Side-chain swaps in an antibody Fv modelled with a PqqD family chaperone

The target was the PqqD family peptide modification chaperone of Paenibacillus macerans.

Target sequence: MSNICKKIKSPCHKVQDDLYLVLSPVGNMVALNESLYFIWDNCNGRKSSHDMAVKLYDLCTNKHEININQMESDIDDAIVSLLEDQLIVRV

Starting Fv, numbered sequentially along each chain: VH: EVQLQQSGAELVRPGASVKLSCTASGFTFSLFRLHWVKQRPEQGLEWIGRISFMFGIERYAPKFQDKATITADTSSNTAYLQLSSLTSEDTAVYYCTREDNGKLGVLDYWGQGTTLTVSS VL: DIQMTQTTSSLSASLGDRVTISCRASQDFGKHVNWYQQKPDGTVKLLIYYASKLGSGVPSRFSGSGSGTDYSLTISNLEQEDIATYFCQQNRYRNYTFGGGTKLEIK

Here is the predicted structure of the unmutated complex.
């Protein structure tokens, strides 16, 4: 799913390595790991899953071991989870 | 040689929780997705969900969202399936399986299965 | 939602026979259909991916075909080791689903 999404402005606090707590608009405390936080923070109403996959791929030091299509599919899974937690909306 | 070695059979009481394990060898664990599949006696296969080891991102079939939790420990090349609030409907063989990282959705290697029996 | 149907739950055939196992999808999967073999001891192996492509190490007597909503697995020259249950699986949509299985027995 290559949907364009925008994050909902929400209080967020890094509480430890690999753990962020975000207060959703409906009052739920949602735990995000580093990867989910990155994806949430990069949902700006203009980037697709593919655009985010390219960005993450460019940051990797082991590019030759990484399949970008799998990375995009992982980001699509993350987007579905963030939509279900009401941290992003489709645009 | 690619191998997925699953934990041994479990006999548990209704209402309890259980954690099944799947240890990988022969491949770079963090580059793959791992899936869990349920098979009840005389029934077909049911996809439970998957985890991406690189990102720690999980996806579940709707039927299992409140039943199953998939986790991983990349330092030990091990994935886990935790099942909560066990009932007789959870009595099944549970398989872990690897998704080919070049062929999305193709489950190319399977563990031997773990039998879970939920009995009073 | 998305369903895979194997209407034949069991088949009997003789050694050397040509056997065809069918799988019907609830909607068009665009050849994103895989086939798996489960031996009586529970061992599961990939046979066919993307409707027609052979998995690694799979004997050429196995073949797959189909498109749209209708897919099939064919075993030519049936051998004793082919006693197993065969499952189709869709991988077009991210919540994968399997058929109910077709158990193959040698008479």
């Amino acid at each position: 799913m290559s949907n364009i999404c925008k994050k909902i402005k929400s209080p967020c606090h890094k509480v430890q390595d690999d753990l962020y707590l975000v207060l959703s608009p409906v009052g739920n405390m949602v735990a995000l790991n580093e990867s989910l936080y990155f994806i949430w923070d990069n949902c700006n109403g203009r980037k697709s899953s593919h655009d985010m996959a390219v960005k993450l791929y460019d940051l990797c030091t082991n590019k030759h071991e990484i399949n970008i299509n799998q990375m995009e599919s992982d980001i699509d899974d993350a987007i579905v989870s963030l939509l279900e937690d009401q941290l992003i909306v489709r645009v | 040689e690619v191998q997925l070695q699953q934990s041994g059979a479990e006999l548990v009481r209704p209402g309890a929780s259980v954690k099944l394990s799947c240890t990988a060898s022969g491949f770079t664990f963090s580059l793959f997705r791992l899936h869990w599949v349920k098979q009840r006696p005389e029934q077909g296969l049911e996809w439970i969900g998957r985890i991406s080891f690189m990102f720690g991102i999980e996806r579940y079939a709707p039927k299992f969202q409140d039943k199953a939790t998939i986790t991983a420990d990349t330092s030990s090349n091990t994935a886990y399936l935790q099942l909560s609030s066990l009932t007789s409907e959870d009595t099944a063989v549970y398989y872990c399986t690897r998704e080919d990282n070049g062929k999305l959705g193709v489950l190319d290697y399977w563990g031997q299965g773990t039998t879970l029996t939920v009995s009073s | 939602d998305i369903q895979m149907t194997q209407t034949t739950s069991s088949l009997s055939a003789s050694l050397g026979d040509r056997v065809t196992i069918s799988c019907r999808a609830s909607q068009d999967f665009g050849k994103h259909v895989n086939w798996y073999q489960q031996k009586p001891d529970g061992t599961v192996k990939l046979l066919i991916y993307y409707a027609s492509k052979l998995g690694s190490g799979v004997p050429s007597r196995f073949s797959g075909s189909g498109s749209g909503t209708d897919y099939s697995l064919t075993i030519s020259n049936l051998e004793q080791e082919d006693i197993a249950t065969y499952f189709c699986q869709q991988n077009r949509y991210r919540n994968y689903t399997f058929g109910g299985g077709t158990k193959l027995e040698i008479k």

All structures and outcomes were computed predictions, and none was confirmed by experiment.

The first design carried VH R33Y/G102L. Arg33, in CDR-H1, had formed salt bridges with target Asp74 and Asp77 and contacted Gln70 and Ser73, while Gly102, in CDR-H3, grazed target Asn67. By the model, this design was far less likely to bind than the start. No reliable pose emerged, and neither swap could be blamed alone.

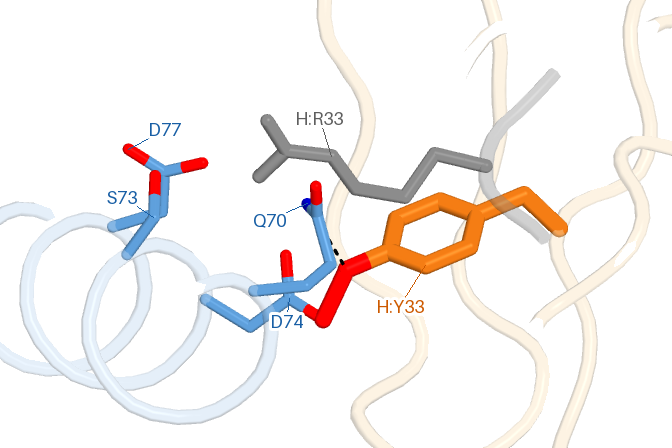
VH R33Y with target Gln70, Ser73, Asp74 and Asp77 (old side chain gray, new orange, target blue). In every panel, a dashed line is a polar contact in that particular model; the description keeps to bonds found in a majority of the models.

VH L104W enlarged a CDR-H3 leucine that lay against target Asn69, Gln70 and Ser73. A much weaker binder was expected. The complex could not be placed reliably, perhaps because the indole lacked room.

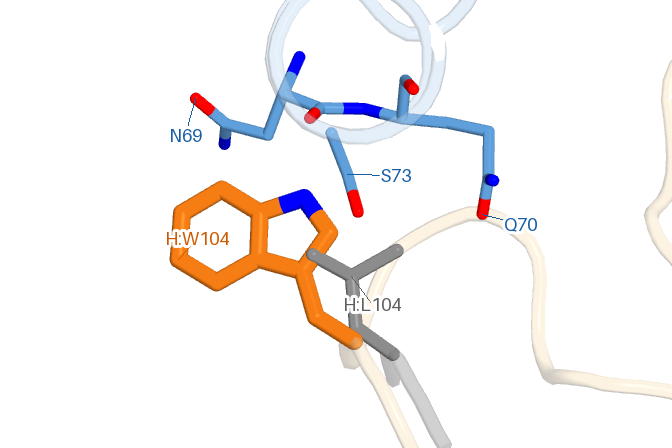
VH L104W with target Asn69, Gln70 and Ser73.

VH S52I replaced a CDR-H2 serine hydrogen-bonded to target Asp74. The design was expected to be a stronger binder and became the incumbent. Ile52 rested against target Asp74 and Asp77, and VH Phe55 gained target Leu36, suggesting that broader packing outweighed the lost hydrogen bond.

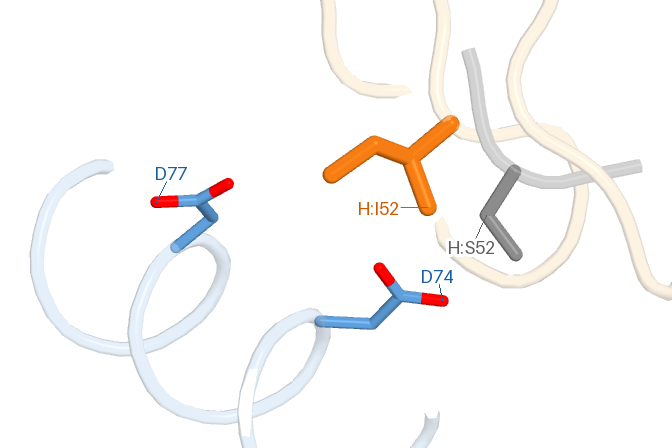
VH S52I with target Asp74 and Asp77.

VH F53V shrank the neighbouring residue, which only brushed target Asn33. The model made binding more likely, and the swap was kept. Val53 remained just as peripheral. VH Thr28 gained a backbone hydrogen bond to target Glu65, but local contacts did not explain the improvement.

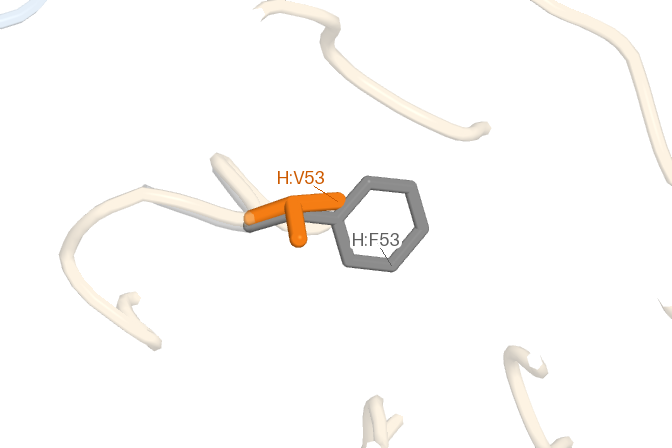
VH F53V, with no target residue close enough to draw.

In VH G102D/L104T, the outgoing glycine had bonded through its backbone to target Gln70, and the leucine had touched Ser73. Expected to bind more strongly, this design became the incumbent. Asp102 hydrogen-bonded to target Asn67 and Thr104 to target Gln70. Small polar side chains plausibly suited these amides, although neither swap was tested alone.

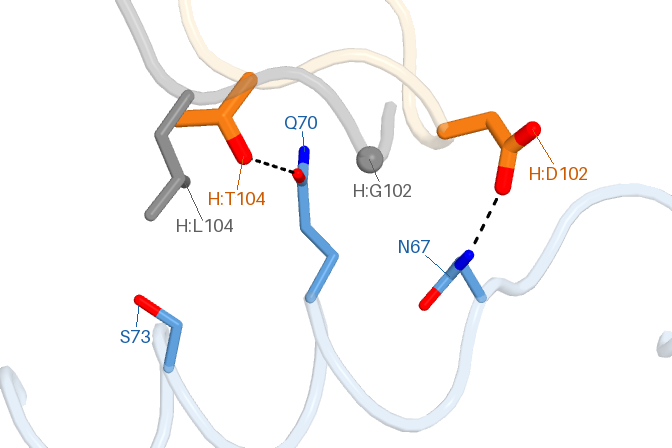
VH G102D/L104T with target Asn67, Gln70 and Ser73.

VH G56D/N101R altered a CDR-H2 glycine near target Asn33 and a CDR-H3 asparagine hydrogen-bonded to the backbone of target Glu65. The result was less likely to bind, by the model. Asp56 added little contact, and Arg101 lay against target Gln70 without the former bond. Either that loss or an added negative charge facing an acidic surface could have been responsible.

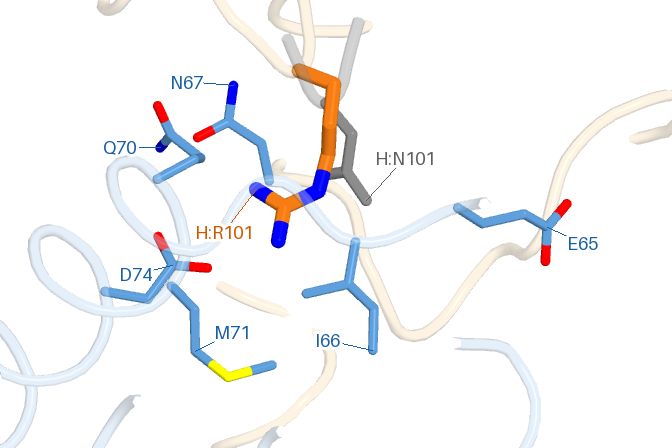
VH N101R with target residues including Glu65, Asn67 and Gln70.

VH R50Y/D102T replaced a CDR-H2 arginine paired with target Asp77 and the aspartate bonded to target Asn67. It was expected to be a weaker binder. Tyr50 scarcely reached Asp77, and Thr102 touched Asn67 without a hydrogen bond, so either lost polar interaction may have mattered.

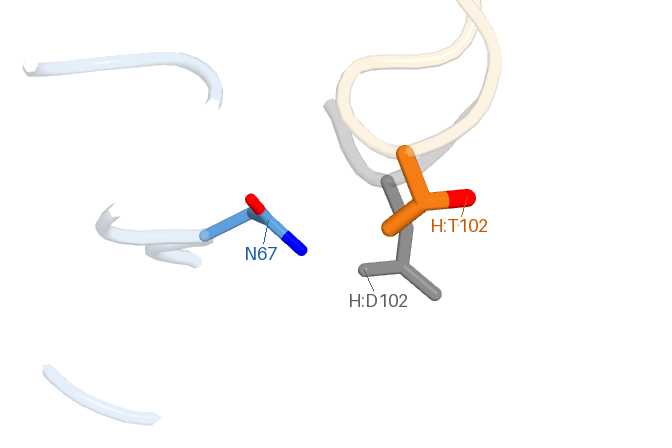
VH D102T with target Asn67.

VH D100A trimmed a CDR-H3 residue whose backbone bonded to target Gln70. Predicted binding was essentially unchanged, and the incumbent stayed. Ala100 only skimmed Gln70, and VH Asp102 lost its bond to target Asn67, suggesting that neither bond was essential.

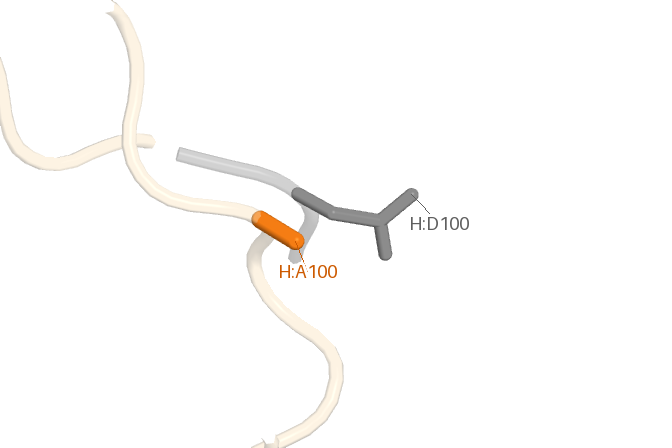
VH D100A, with no target residue within drawing range.

VH L31S changed a CDR-H1 leucine that rested on target Ile66. By the model, the design was about as likely to bind, and it was not retained. Ser31 hydrogen-bonded to target Asn62, apparently an even trade for the hydrophobic contact.

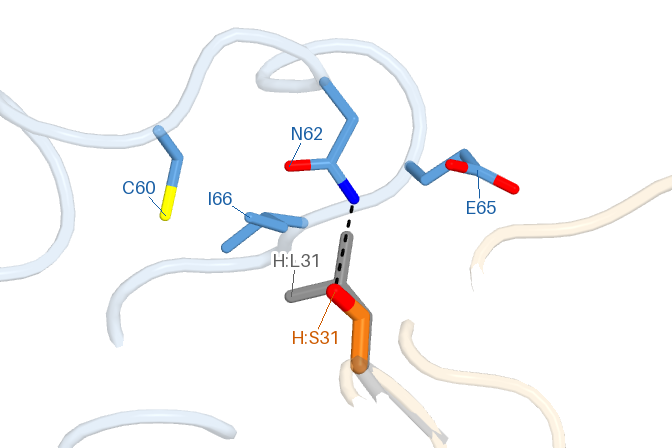
VH L31S with target Cys60, Asn62, Glu65 and Ile66.

VH F55L replaced the CDR-H2 ring seated among target Ser35, Leu36, Ile39, Leu56, Asp74, Ile75 and Ala78. This design was expected to be a far weaker binder. Leu55 gained a backbone bond to target Asn33 but lost Leu36, Leu56, Ile75 and Ala78. Leucine was probably too small to fill this largely hydrophobic pocket.

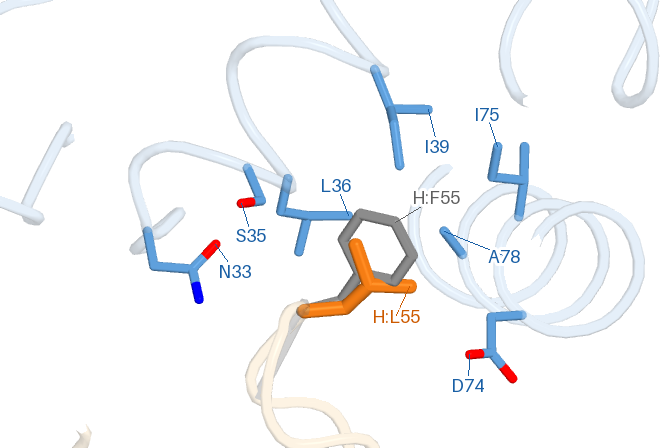
VH F55L with target Asn33, Ser35, Leu36, Ile39, Asp74, Ile75 and Ala78.

VH L31W/F55L combined that pocket swap with replacement of the leucine beside target Ile66. Binding was far less likely, by the model. Trp31 contacted target Cys60 and Ile66 and bonded to the Thr61 backbone, but these gains apparently could not offset the short reach of Leu55.

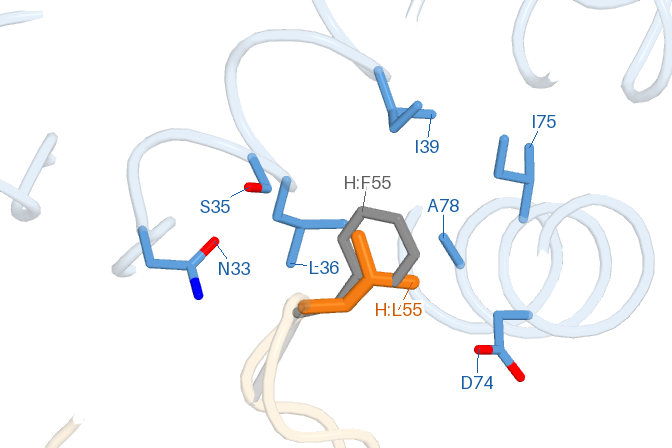
VH F55L in the L31W/F55L design, with target residues including Ser35, Ile39 and Asp74.

VH R33K/F55L changed the pocket phenylalanine together with the arginine paired with target Asp74. A much weaker binder was again expected. Lys33 preserved the salt bridge, while Leu55 touched only target Ser35, Ile39 and Asp74, making the underfilled pocket the likely main cause.

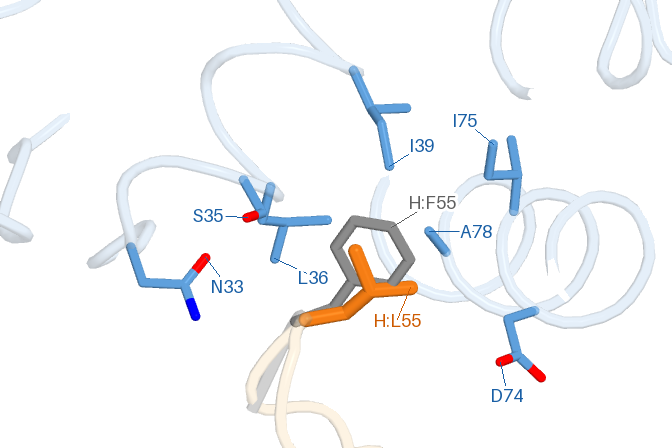
VH F55L in the R33K/F55L design, with target residues including Leu36, Ile75 and Ala78.

VH I52L exchanged the isoleucine against target Asp74 and Asp77 for its isomer. Expected binding strength was about the same, and Ile52 stayed. Leu52 met both aspartates, so the exact branching seemed unimportant.

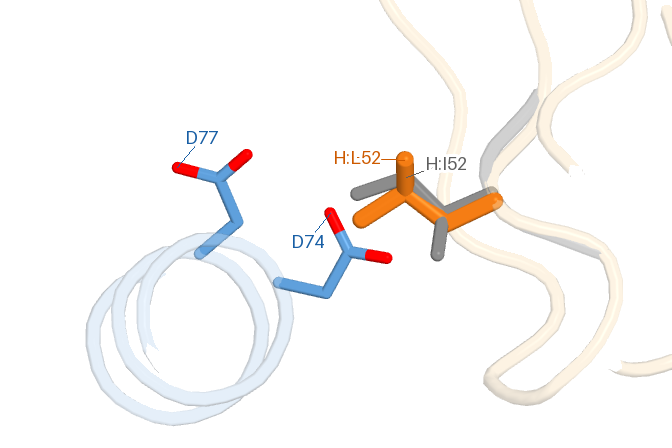
VH I52L with target Asp74 and Asp77.

VH R50K/I52N altered the arginine salt-bridged to target Asp77 and the isoleucine spanning Asp74 and Asp77. The model rated this design far less likely to bind. Lys50 hardly reached Asp77, while Asn52 hydrogen-bonded to Asp74 much as the original serine had. Loosening the hold on Asp77 from both positions was a plausible cause.

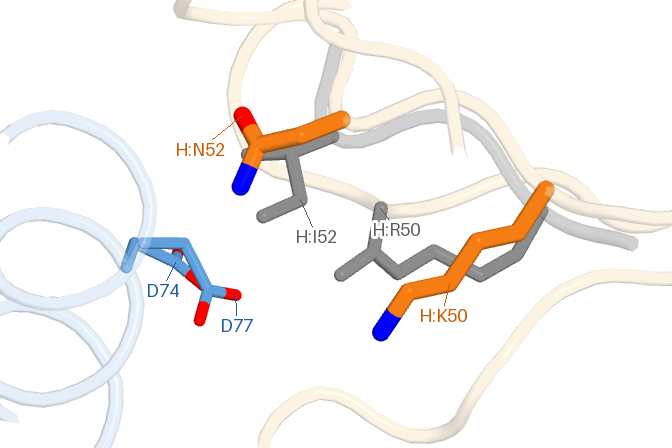
VH R50K/I52N with target Asp74 and Asp77.

VH R33K/I52L changed the arginine paired with target Asp74 and that same isoleucine. It was expected to be a weaker binder. Lys33 kept the salt bridge, but Leu52 no longer touched target Asp77. Since I52L alone had been neutral, the cost probably came from lysine or from the combination.

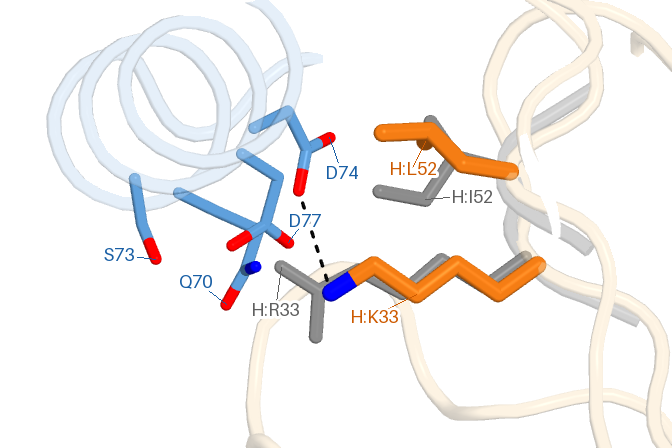
VH R33K/I52L with target Gln70, Ser73, Asp74 and Asp77.

VH L31Y/N101P replaced the leucine on target Ile66 and the asparagine bonded to the backbone of target Glu65. More likely to bind by the model, this design became the incumbent. Tyr31 lay along target Cys60, Thr61, Asn62 and Ile66 and hydrogen-bonded to the side chain and backbone of Thr61. The Pro101 backbone bonded to target Gln70, while VH Thr104 lost its bond there. Tyrosine's ring and hydroxyl plausibly suited this partly polar loop, and proline may have stiffened CDR-H3, but their contributions were not separated.

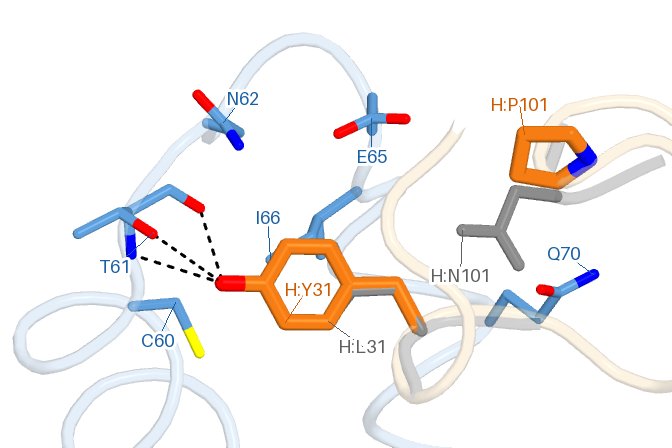
VH L31Y/N101P with target Cys60, Thr61, Asn62, Glu65, Ile66 and Gln70.

VH V53N/I57F changed two CDR-H2 residues, a valine grazing target Asn33 and an isoleucine against Asp77 and Ala78. The expectation was a far weaker binder. Asn53 made no lasting contact, and Phe57 added target Leu36 and Ser81. However, VH Met54, Phe55 and Pro101 lost their respective contacts with target Met71, Leu56 and Gln70, so the added ring may have shifted the Fv.

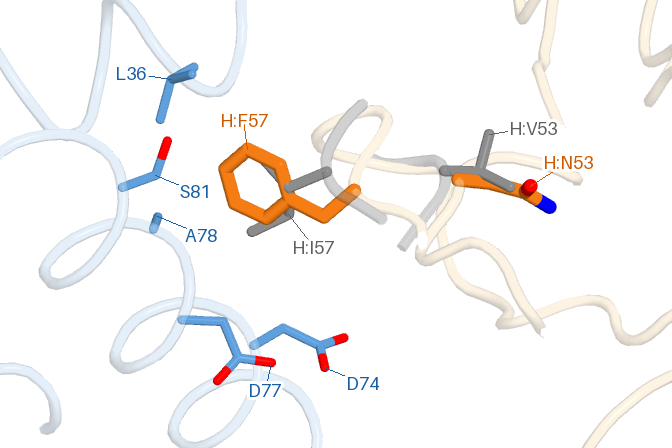
VH V53N/I57F with target Leu36, Asp74, Asp77, Ala78 and Ser81.

VH Y31P/F32P replaced the tyrosine on the target's Thr61 loop and the adjacent phenylalanine on target Glu65. By the model, binding became much less likely. Neither proline held a contact, and VH Thr28 lost bonds to target Asn62 and Glu65. Consecutive prolines probably distorted CDR-H1 as well as removing its aromatic surface.

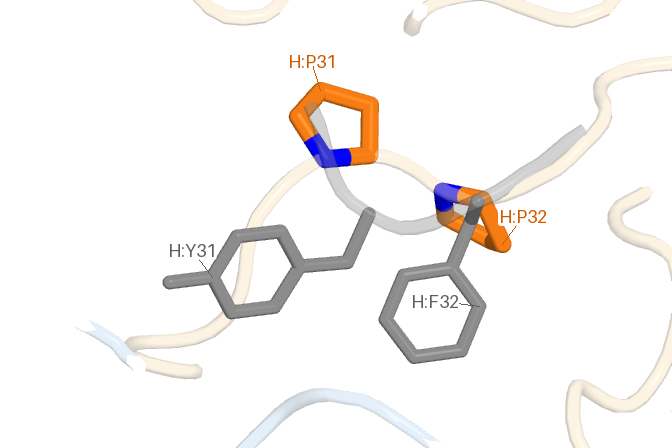
VH Y31P/F32P, with the old binder laid onto the new pose and no target residue close enough to draw.

The best design carried VH L31Y/S52I/F53V/N101P/G102D/L104T with VL unchanged, and was expected to be a far stronger binder than the start.

Final sequence: VH: EVQLQQSGAELVRPGASVKLSCTASGFTFSYFRLHWVKQRPEQGLEWIGRIIVMFGIERYAPKFQDKATITADTSSNTAYLQLSSLTSEDTAVYYCTREDPDKTGVLDYWGQGTTLTVSS VL: DIQMTQTTSSLSASLGDRVTISCRASQDFGKHVNWYQQKPDGTVKLLIYYASKLGSGVPSRFSGSGSGTDYSLTISNLEQEDIATYFCQQNRYRNYTFGGGTKLEIK

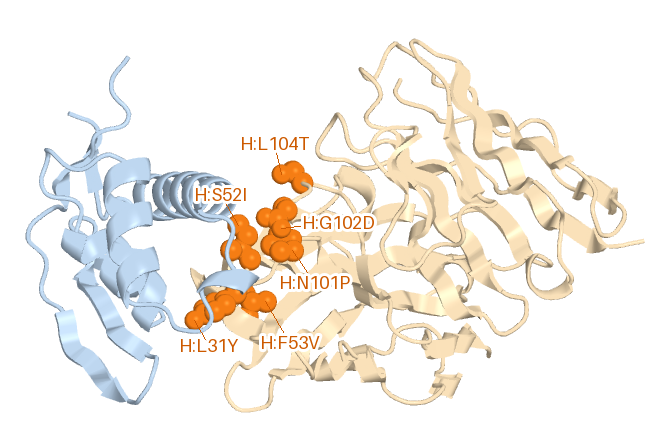
The final complex, with the target pale blue, the binder pale orange and side chains that differ from the start as orange spheres.

Overall, the predictions favored an interface carried by VH. They favored phenylalanine at VH 55 in the hydrophobic pocket, supported by Met54 and Ile57, and arginines at VH 33 and 50 facing target Asp74 and Asp77, with isoleucine or leucine at VH 52. Valine was preferred to phenylalanine at VH 53. Along the target stretch from Cys60 to Gln70, they favored VH Tyr31 with Pro101, and the small polar Asp102 with Thr104, each supported only as a pair. They argued most directly against leucine at VH 55 and tryptophan at VH 104. Paired swaps also cautioned against replacing either arginine, even with lysine, combining VH Asn53 with Phe57, or placing prolines at VH 31 and 32.